The starting design was an 83-residue minibinder against a barstar (barnase inhibitor) domain-containing protein from Actinomycetes. All structures and binding effects described here were predicted by computation, not measured.

Target sequence: MSGLEEPSADVSAVKAAEDAERRGAAAHVLDGSELLSKRAALDGIAAVLDFPEWAGRNLDALYDCLTDLSWLPEGEHVLIWSGYQALADYDPKAYRKISAVLKEASETSFCGRTFTAVLTRN

Starting binder sequence: ESEYALAIREDKARLAQLREQVRQIQEENGIDIPEEMGEEIGDDADLDDDDVSPAMQVLRLLIAIARQKRMIRWFERKLAAEQ

This is the structural model for those sequences.
């Protein structure tokens, strides 16, 4: 199972965060309801995961940072992207590219960090 | 072994892999872009995600090399501060 799934309509960001914390993961909640472009979504992801200031605003930098996470504590880090449909509706090409990076990044680990993404409508 | 020292070792291995990828693509395609170009372009450039030409692939890798070097320097500073 990759770390990215098309979400159930019933799963909320609150429930996803509670589930992650229950298993000892760090939950990082991104409110995606107003993220309508590639740049906005990349900036939002970088902000909630505390990407280093030198990280670029592009898909390559996103992948490299998600497969590193060494500035964060050891363990599983879960990005909970609520309202993902905003980007999927307004910029479907960006959505497909970003979600592919999230899936690919979830398949690796680095120095005791792993990355998982959960996309929710709410 | 310090968490930072481990990260530095892994990041240096990644850097070597990126350099080899650049060498292969450049050799196969007759491209000769200096490594410094990645630092000059910078990680904020908005490159066309759909451009898969060999020259663009090299540019993306050179930018990734520059990023990797910054990450290594960041960890080196953290490790030195522990000492």
């Amino acid at each position: 199972m990759s770390g990215l799934e098309e979400p159930s309509a019933d799963v909320s960001a609150v429930k996803a965060a509670e589930d992650a914390e229950r298993r000892g993961a760090a939950a990082h909640v991104l409110d995606g309801s107003e993220l309508l472009s590639k740049r906005a979504a990349l900036d939002g992801i970088a902000a909630v995961l505390d990407f280093p200031e030198w990280a670029g605003r592009n898909l390559d930098a996103l992948y490299d940072c998600l497969t590193d996470l060494s500035w964060l504590p050891e363990g599983e880090h879960v990005l909970i992207w609520s309202g993902y449909q905003a980007l999927a509706d307004y910029d479907p090409k960006a959505y497909r590219k970003i979600s592919a990076v999230l899936k690919e990044a979830s398949e690796t680990s680095f120095c005791g960090r792993t990355f998982t993404a959960v996309l929710t409508r709410n | 072994e310090s968490e930072y020292a481990l990260a530095i070792r892994e990041d240096k291995a990644r850097l070597a892999q990126l350099r080899e990828q650049v060498r292969q693509i450049q050799e196969e395609n007759g491209i000769d872009i200096p490594e410094e170009m990645g630092e000059e372009i910078g990680d904020d450039a908005d490159l066309d995600d759909d451009d898969v030409s060999p020259a663009m692939q090299v540019l993306r890798l050179l930018i990734a090399i520059a990023r990797q070097k910054r990450m290594i320097r960041w960890f080196e500073r953290k490790l030195a501060a522990e000492q």

Binder helix 3 lay across target W54 and the acidic helix bearing target D60, D64 and D68. An aspartate-rich binder loop faced target K38, R39, K93 and K97, while helix 1 reached target F110 and R113. Residues below belong to the binder unless identified as the target's.

## Variant 1

Predicted affinity following D49K/A64E/R67V turned out lower, and the binder could not be placed reliably. In the starting design, which remained the baseline, D49 formed a salt bridge with target K38, and R67 with target D64. Removing these pairings while adding an acid near target D64 probably spoiled the charge match, although no change was isolated.

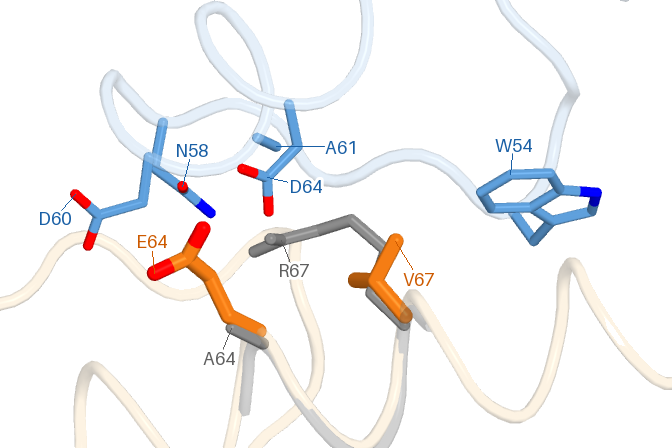
R67V and A64E are overlaid on the earlier pose near target W54, D60 and D64, with old side chains gray, new ones orange and target residues blue. Only one of the repeated predictions is pictured each time, with dashes for its possible hydrogen bonds; the text counts only contacts that most of the models share.

## Variant 2

The computed change in binding for E10Y/R14M/D46P was negligible, and the baseline stood. Y10 rested against target F110 as E10 had. M14 gave up a hydrogen bond to target T67, and P46 lost the salt bridges to target K38 and R39. These contacts were perhaps dispensable, or tyrosine offset their loss.

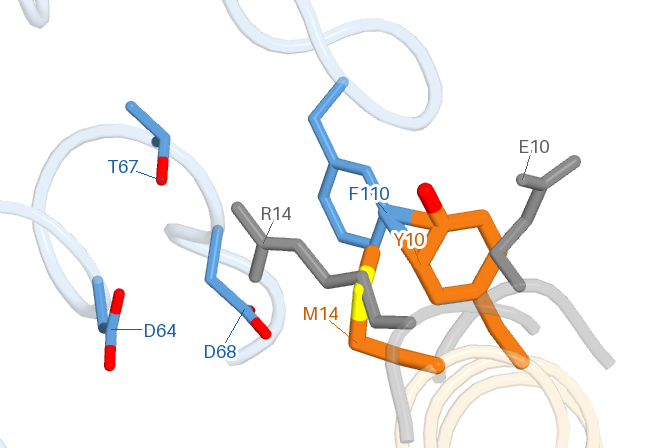
E10Y and R14M are shown with target T67, D68 and F110.

## Variant 3

D50Y/M71V was predicted to leave the binder less able to bind, and was dropped. No dependable pose emerged. D50 had paired with target K93 and K97, and M71 had lain against target W54 and D68, so either the lost charge or valine's shorter reach could have been responsible.

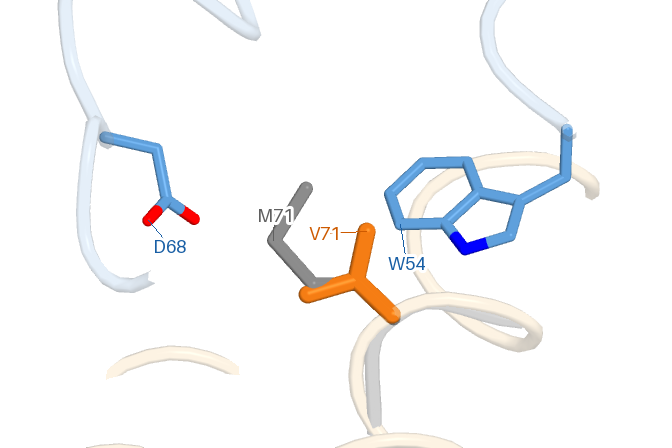
M71V is overlaid on the earlier pose beside target W54 and D68.

## Variant 4

M71K/F75H greatly helped modelled binding and became the baseline. K71 kept methionine's contact with target W54 and added a salt bridge to target D68, whereas H75 lost phenylalanine's contact with target S70. Lysine plausibly suited this site because it carries a positive charge on a hydrocarbon stem, but neither change was tested alone.

The binder also shifted. W74 met target P52 and E53, and the D44 backbone hydrogen-bonded to target R39. D11 moved away from the like charge of target D68, and R60 lost its salt bridge to target D60.

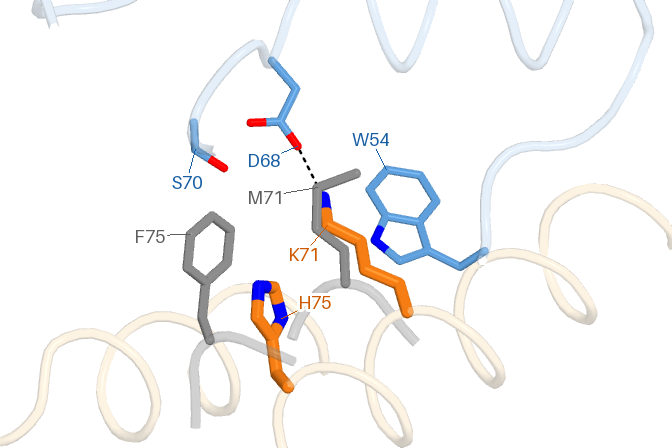
M71K and F75H are shown with target W54, D68 and S70.

## Variant 5

With R67K, the binder was expected to bind far less tightly, and arginine was retained. R67 had lain against target W54, A55 and A61 while pairing with target D64; the lysine variant had no reliable pose. Positive charge alone thus seemed insufficient, suggesting a need for arginine's reach and flat guanidinium group.

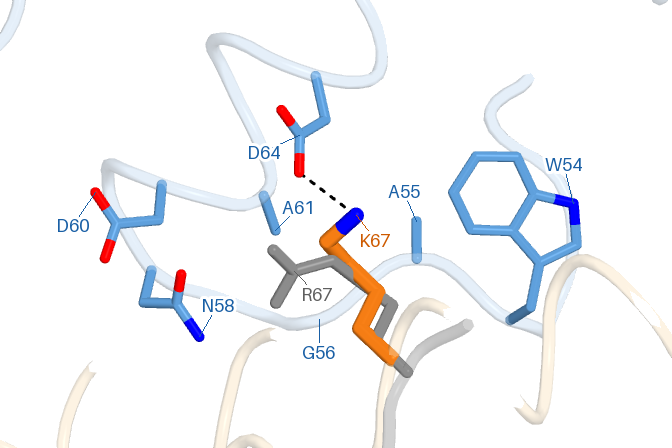
R67K is shown among target W54, A55, A61 and D64.

## Variant 6

Predicted binding after D50V was weaker, leaving the baseline in place. Valine lost the salt bridges to target K93 and K97 and made no lasting contact. The pose shifted, taking D49 from target K38 and L59 and bringing E3 to target R113. D50 probably helped anchor the loop on this basic patch.

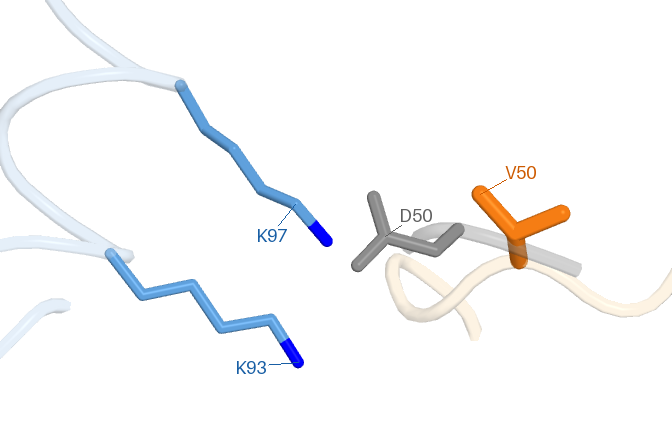
D50V is shown with target K93 and K97.

## Variant 7

Computed affinity following A7L turned out higher, and the change was carried forward. Alanine had made no consistent contact, whereas leucine reached target S70 and F110, presumably filling space beside the aromatic ring. E3 also gained a salt bridge to target R113.

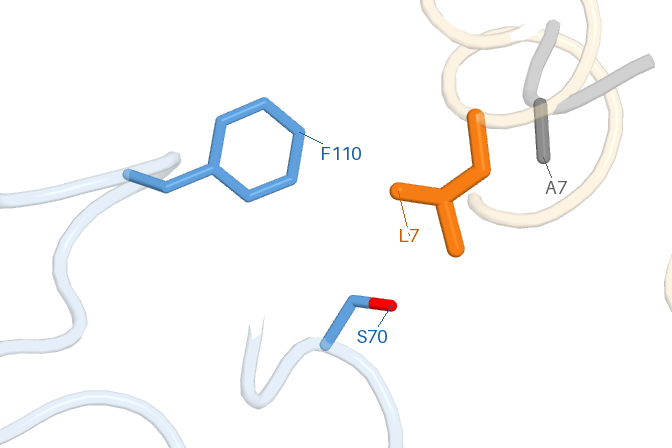
A7L is shown with target S70 and F110.

## Variant 8

The predicted effect of R67T was a large decrease in binding, so it was not kept. Threonine still touched target W54 but lost the contact with target A61 and the salt bridge to target D64. D43 also lost a hydrogen bond to target N58. Together with R67K, this pointed to a need for both arginine's shape and its charge.

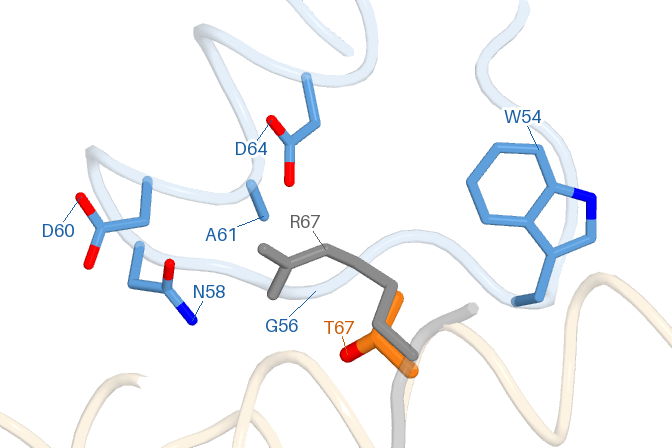
R67T is shown among target W54, N58, A61 and D64.

## Variant 9

A64I was predicted to leave the binder less able to bind, and alanine stayed. A64 had only grazed target D64, while isoleucine pressed against target D60. Covering a carboxylate with a nonpolar group may have cost more than was gained elsewhere, including a salt bridge from R14 to target D64.

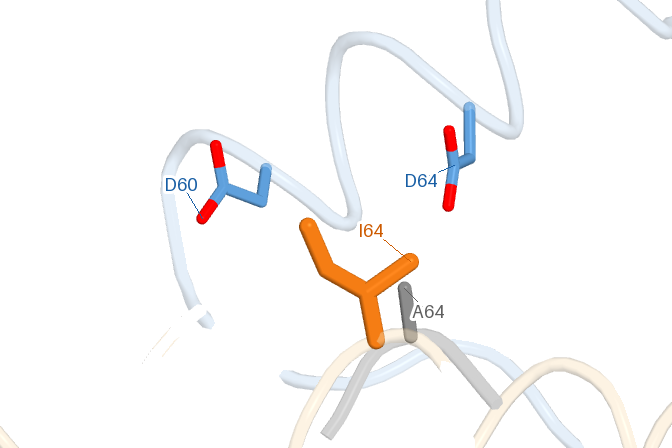
A64I is shown beside target D60 and D64.

## Variant 10

L7F/E10I/Q68F helped modelled binding and became the baseline. F7 kept leucine's contacts with target S70 and F110 and extended to target C111. I10 replaced glutamate against target F110, and F68 met target D64, where glutamine had made no stable contact. A more hydrophobic face around target F110 was a plausible cause, although individual contributions were unresolved.

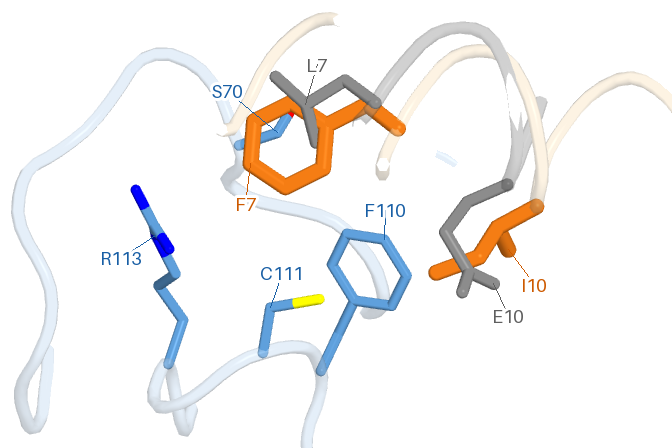
L7F and E10I are shown with target S70, F110 and C111.

## Variant 11

With D46Q/R77I, the binder was expected to bind about as tightly, and the baseline stood. Q46 exchanged a salt bridge to target K38 for contact with target R39. I77 lost the salt bridge to target E53, which gained a hydrogen bond from W74. The lost charge pairs appeared either minor or compensated.

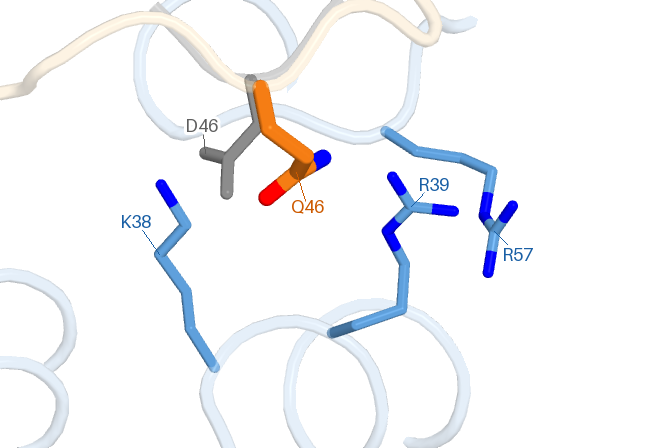
D46Q is shown with target K38, R39 and R57.

## Variant 12

Computed binding after D46Q/D49T/D50Q was weaker, and the aspartates were retained. Q46 traded its salt bridge for hydrogen bonds to target K38 and the target R57 backbone. T49 and Q50 made no persistent contact, forfeiting salt bridges to target K38, K93 and K97. Since D46Q had been tolerated in variant 11, positions 49 and 50 were the likelier cause.

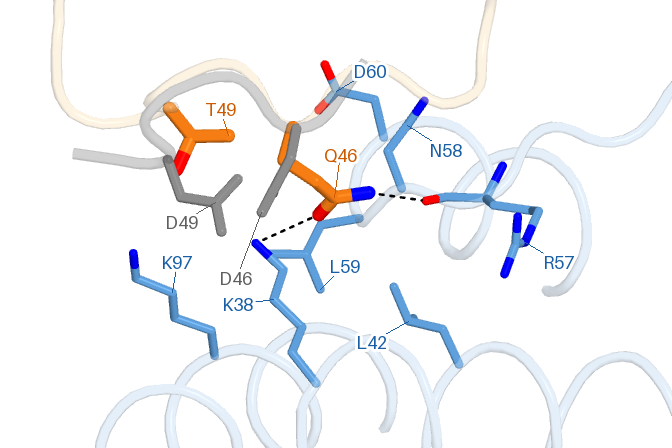
D46Q and D49T are shown with target K38, R57, L59 and K97.

## Variant 13

Predicted affinity following E3H/L6Y/D43W turned out much lower, and the changes were dropped. H3 touched target S70 instead of pairing with target R113, and Y6 settled against target C111, which leucine had only brushed. W43 lay on target W54, A55 and G56 but lacked aspartate's hydrogen bonds to target R57 and N58. Disrupting that polar network was a likely cause, though D43W was not tested alone.

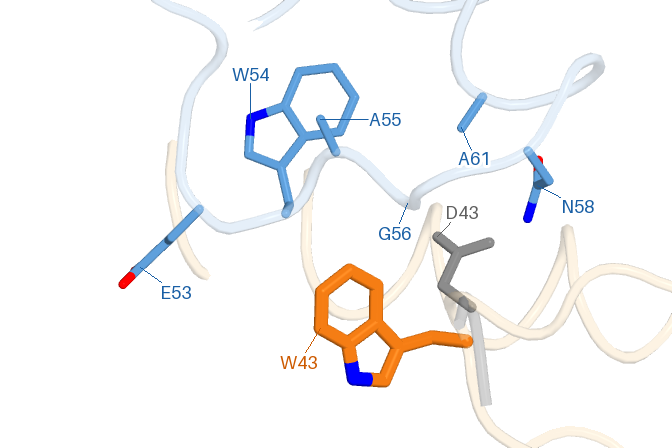
D43W is shown with target W54, A55, G56 and N58.

## Variant 14

R70P severely hurt modelled binding and was not kept. Proline touched target W54 but lost arginine's hydrogen bond to that residue's backbone. R67 also parted from target W54, and F68 from target D64. Lacking an amide hydrogen, proline may have distorted helix 3 and displaced these neighbours.

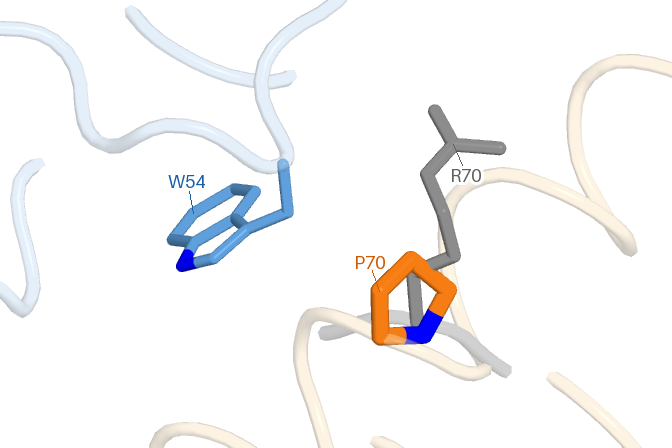
R70P is shown beside target W54.

## Variant 15

L47F was predicted to leave the binder about as able to bind, and leucine stayed. Either side chain only skimmed target K38, so the ring apparently had little to engage. New salt bridges from D48 to target K93 and from R60 to target D60 brought no evident benefit.

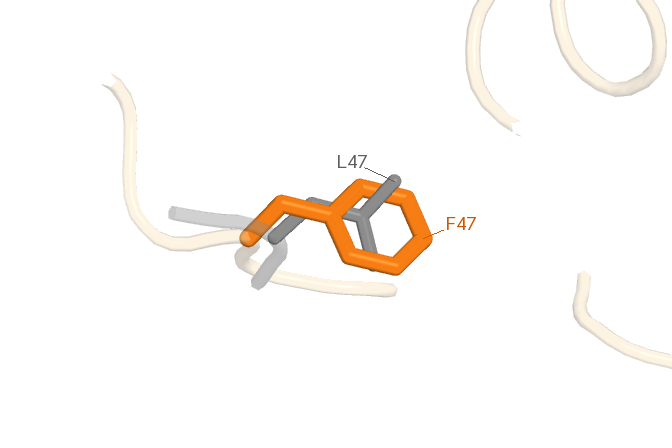
L47F is shown with no target residue near enough to be drawn.

## Variant 16

Modelled binding after F68E/W74Y was about the same, and the baseline was retained. Y74 covered target P52, E53 and W54 as tryptophan had, suggesting that either aromatic ring could serve. E68 lost phenylalanine's contact with target D64, hinting that this contact contributed little.

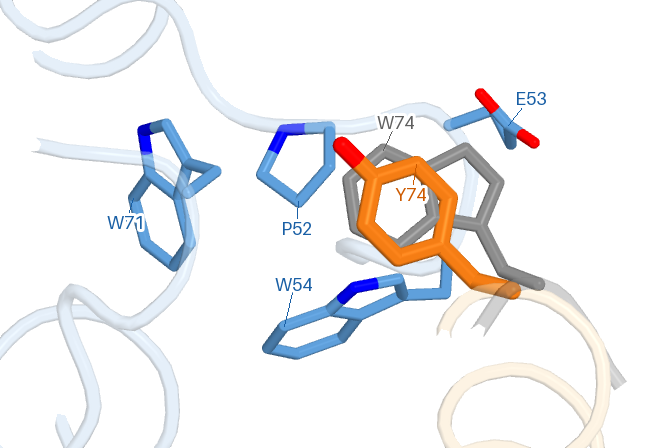
W74Y is shown with target P52, E53 and W54.

## Final design and target preferences

Variant 10 ranked best overall. It differed from the start by A7F/E10I/Q68F/M71K/F75H and was predicted to bind far better, with a confidently modelled interface.

Final binder sequence: ESEYALFIRIDKARLAQLREQVRQIQEENGIDIPEEMGEEIGDDADLDDDDVSPAMQVLRLLIAIARFKRKIRWHERKLAAEQ

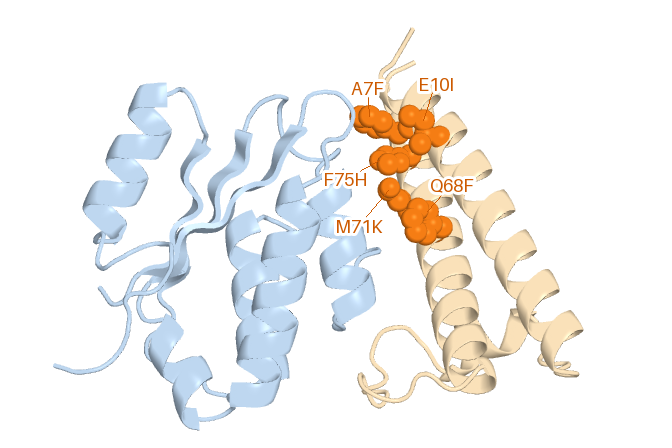
The final complex is shown with the target pale blue, the binder pale orange and side chains that differ from the start as orange spheres.

The predictions favored an intact helix 3 presenting long, positive side chains across target W54: arginine specifically at position 67 for target D64, and probably lysine at 71 for target D68. R70 and an aromatic residue at 74 completed that face. On helix 1, they favored a large hydrophobic residue at 7 against target F110, with isoleucine accommodated at 10. In the loop, they favored aspartate at 50, and probably at 49, facing the target's lysines, along with D43's hydrogen bonds around target N58.

Positions 46, 47, 68 and 77 appeared more permissive. The predictions argued against replacing R67, enlarging A64 beside the target's acids, neutralizing the 49–50 pair, placing proline at 70 and, less certainly, putting a bulky aromatic residue at 43.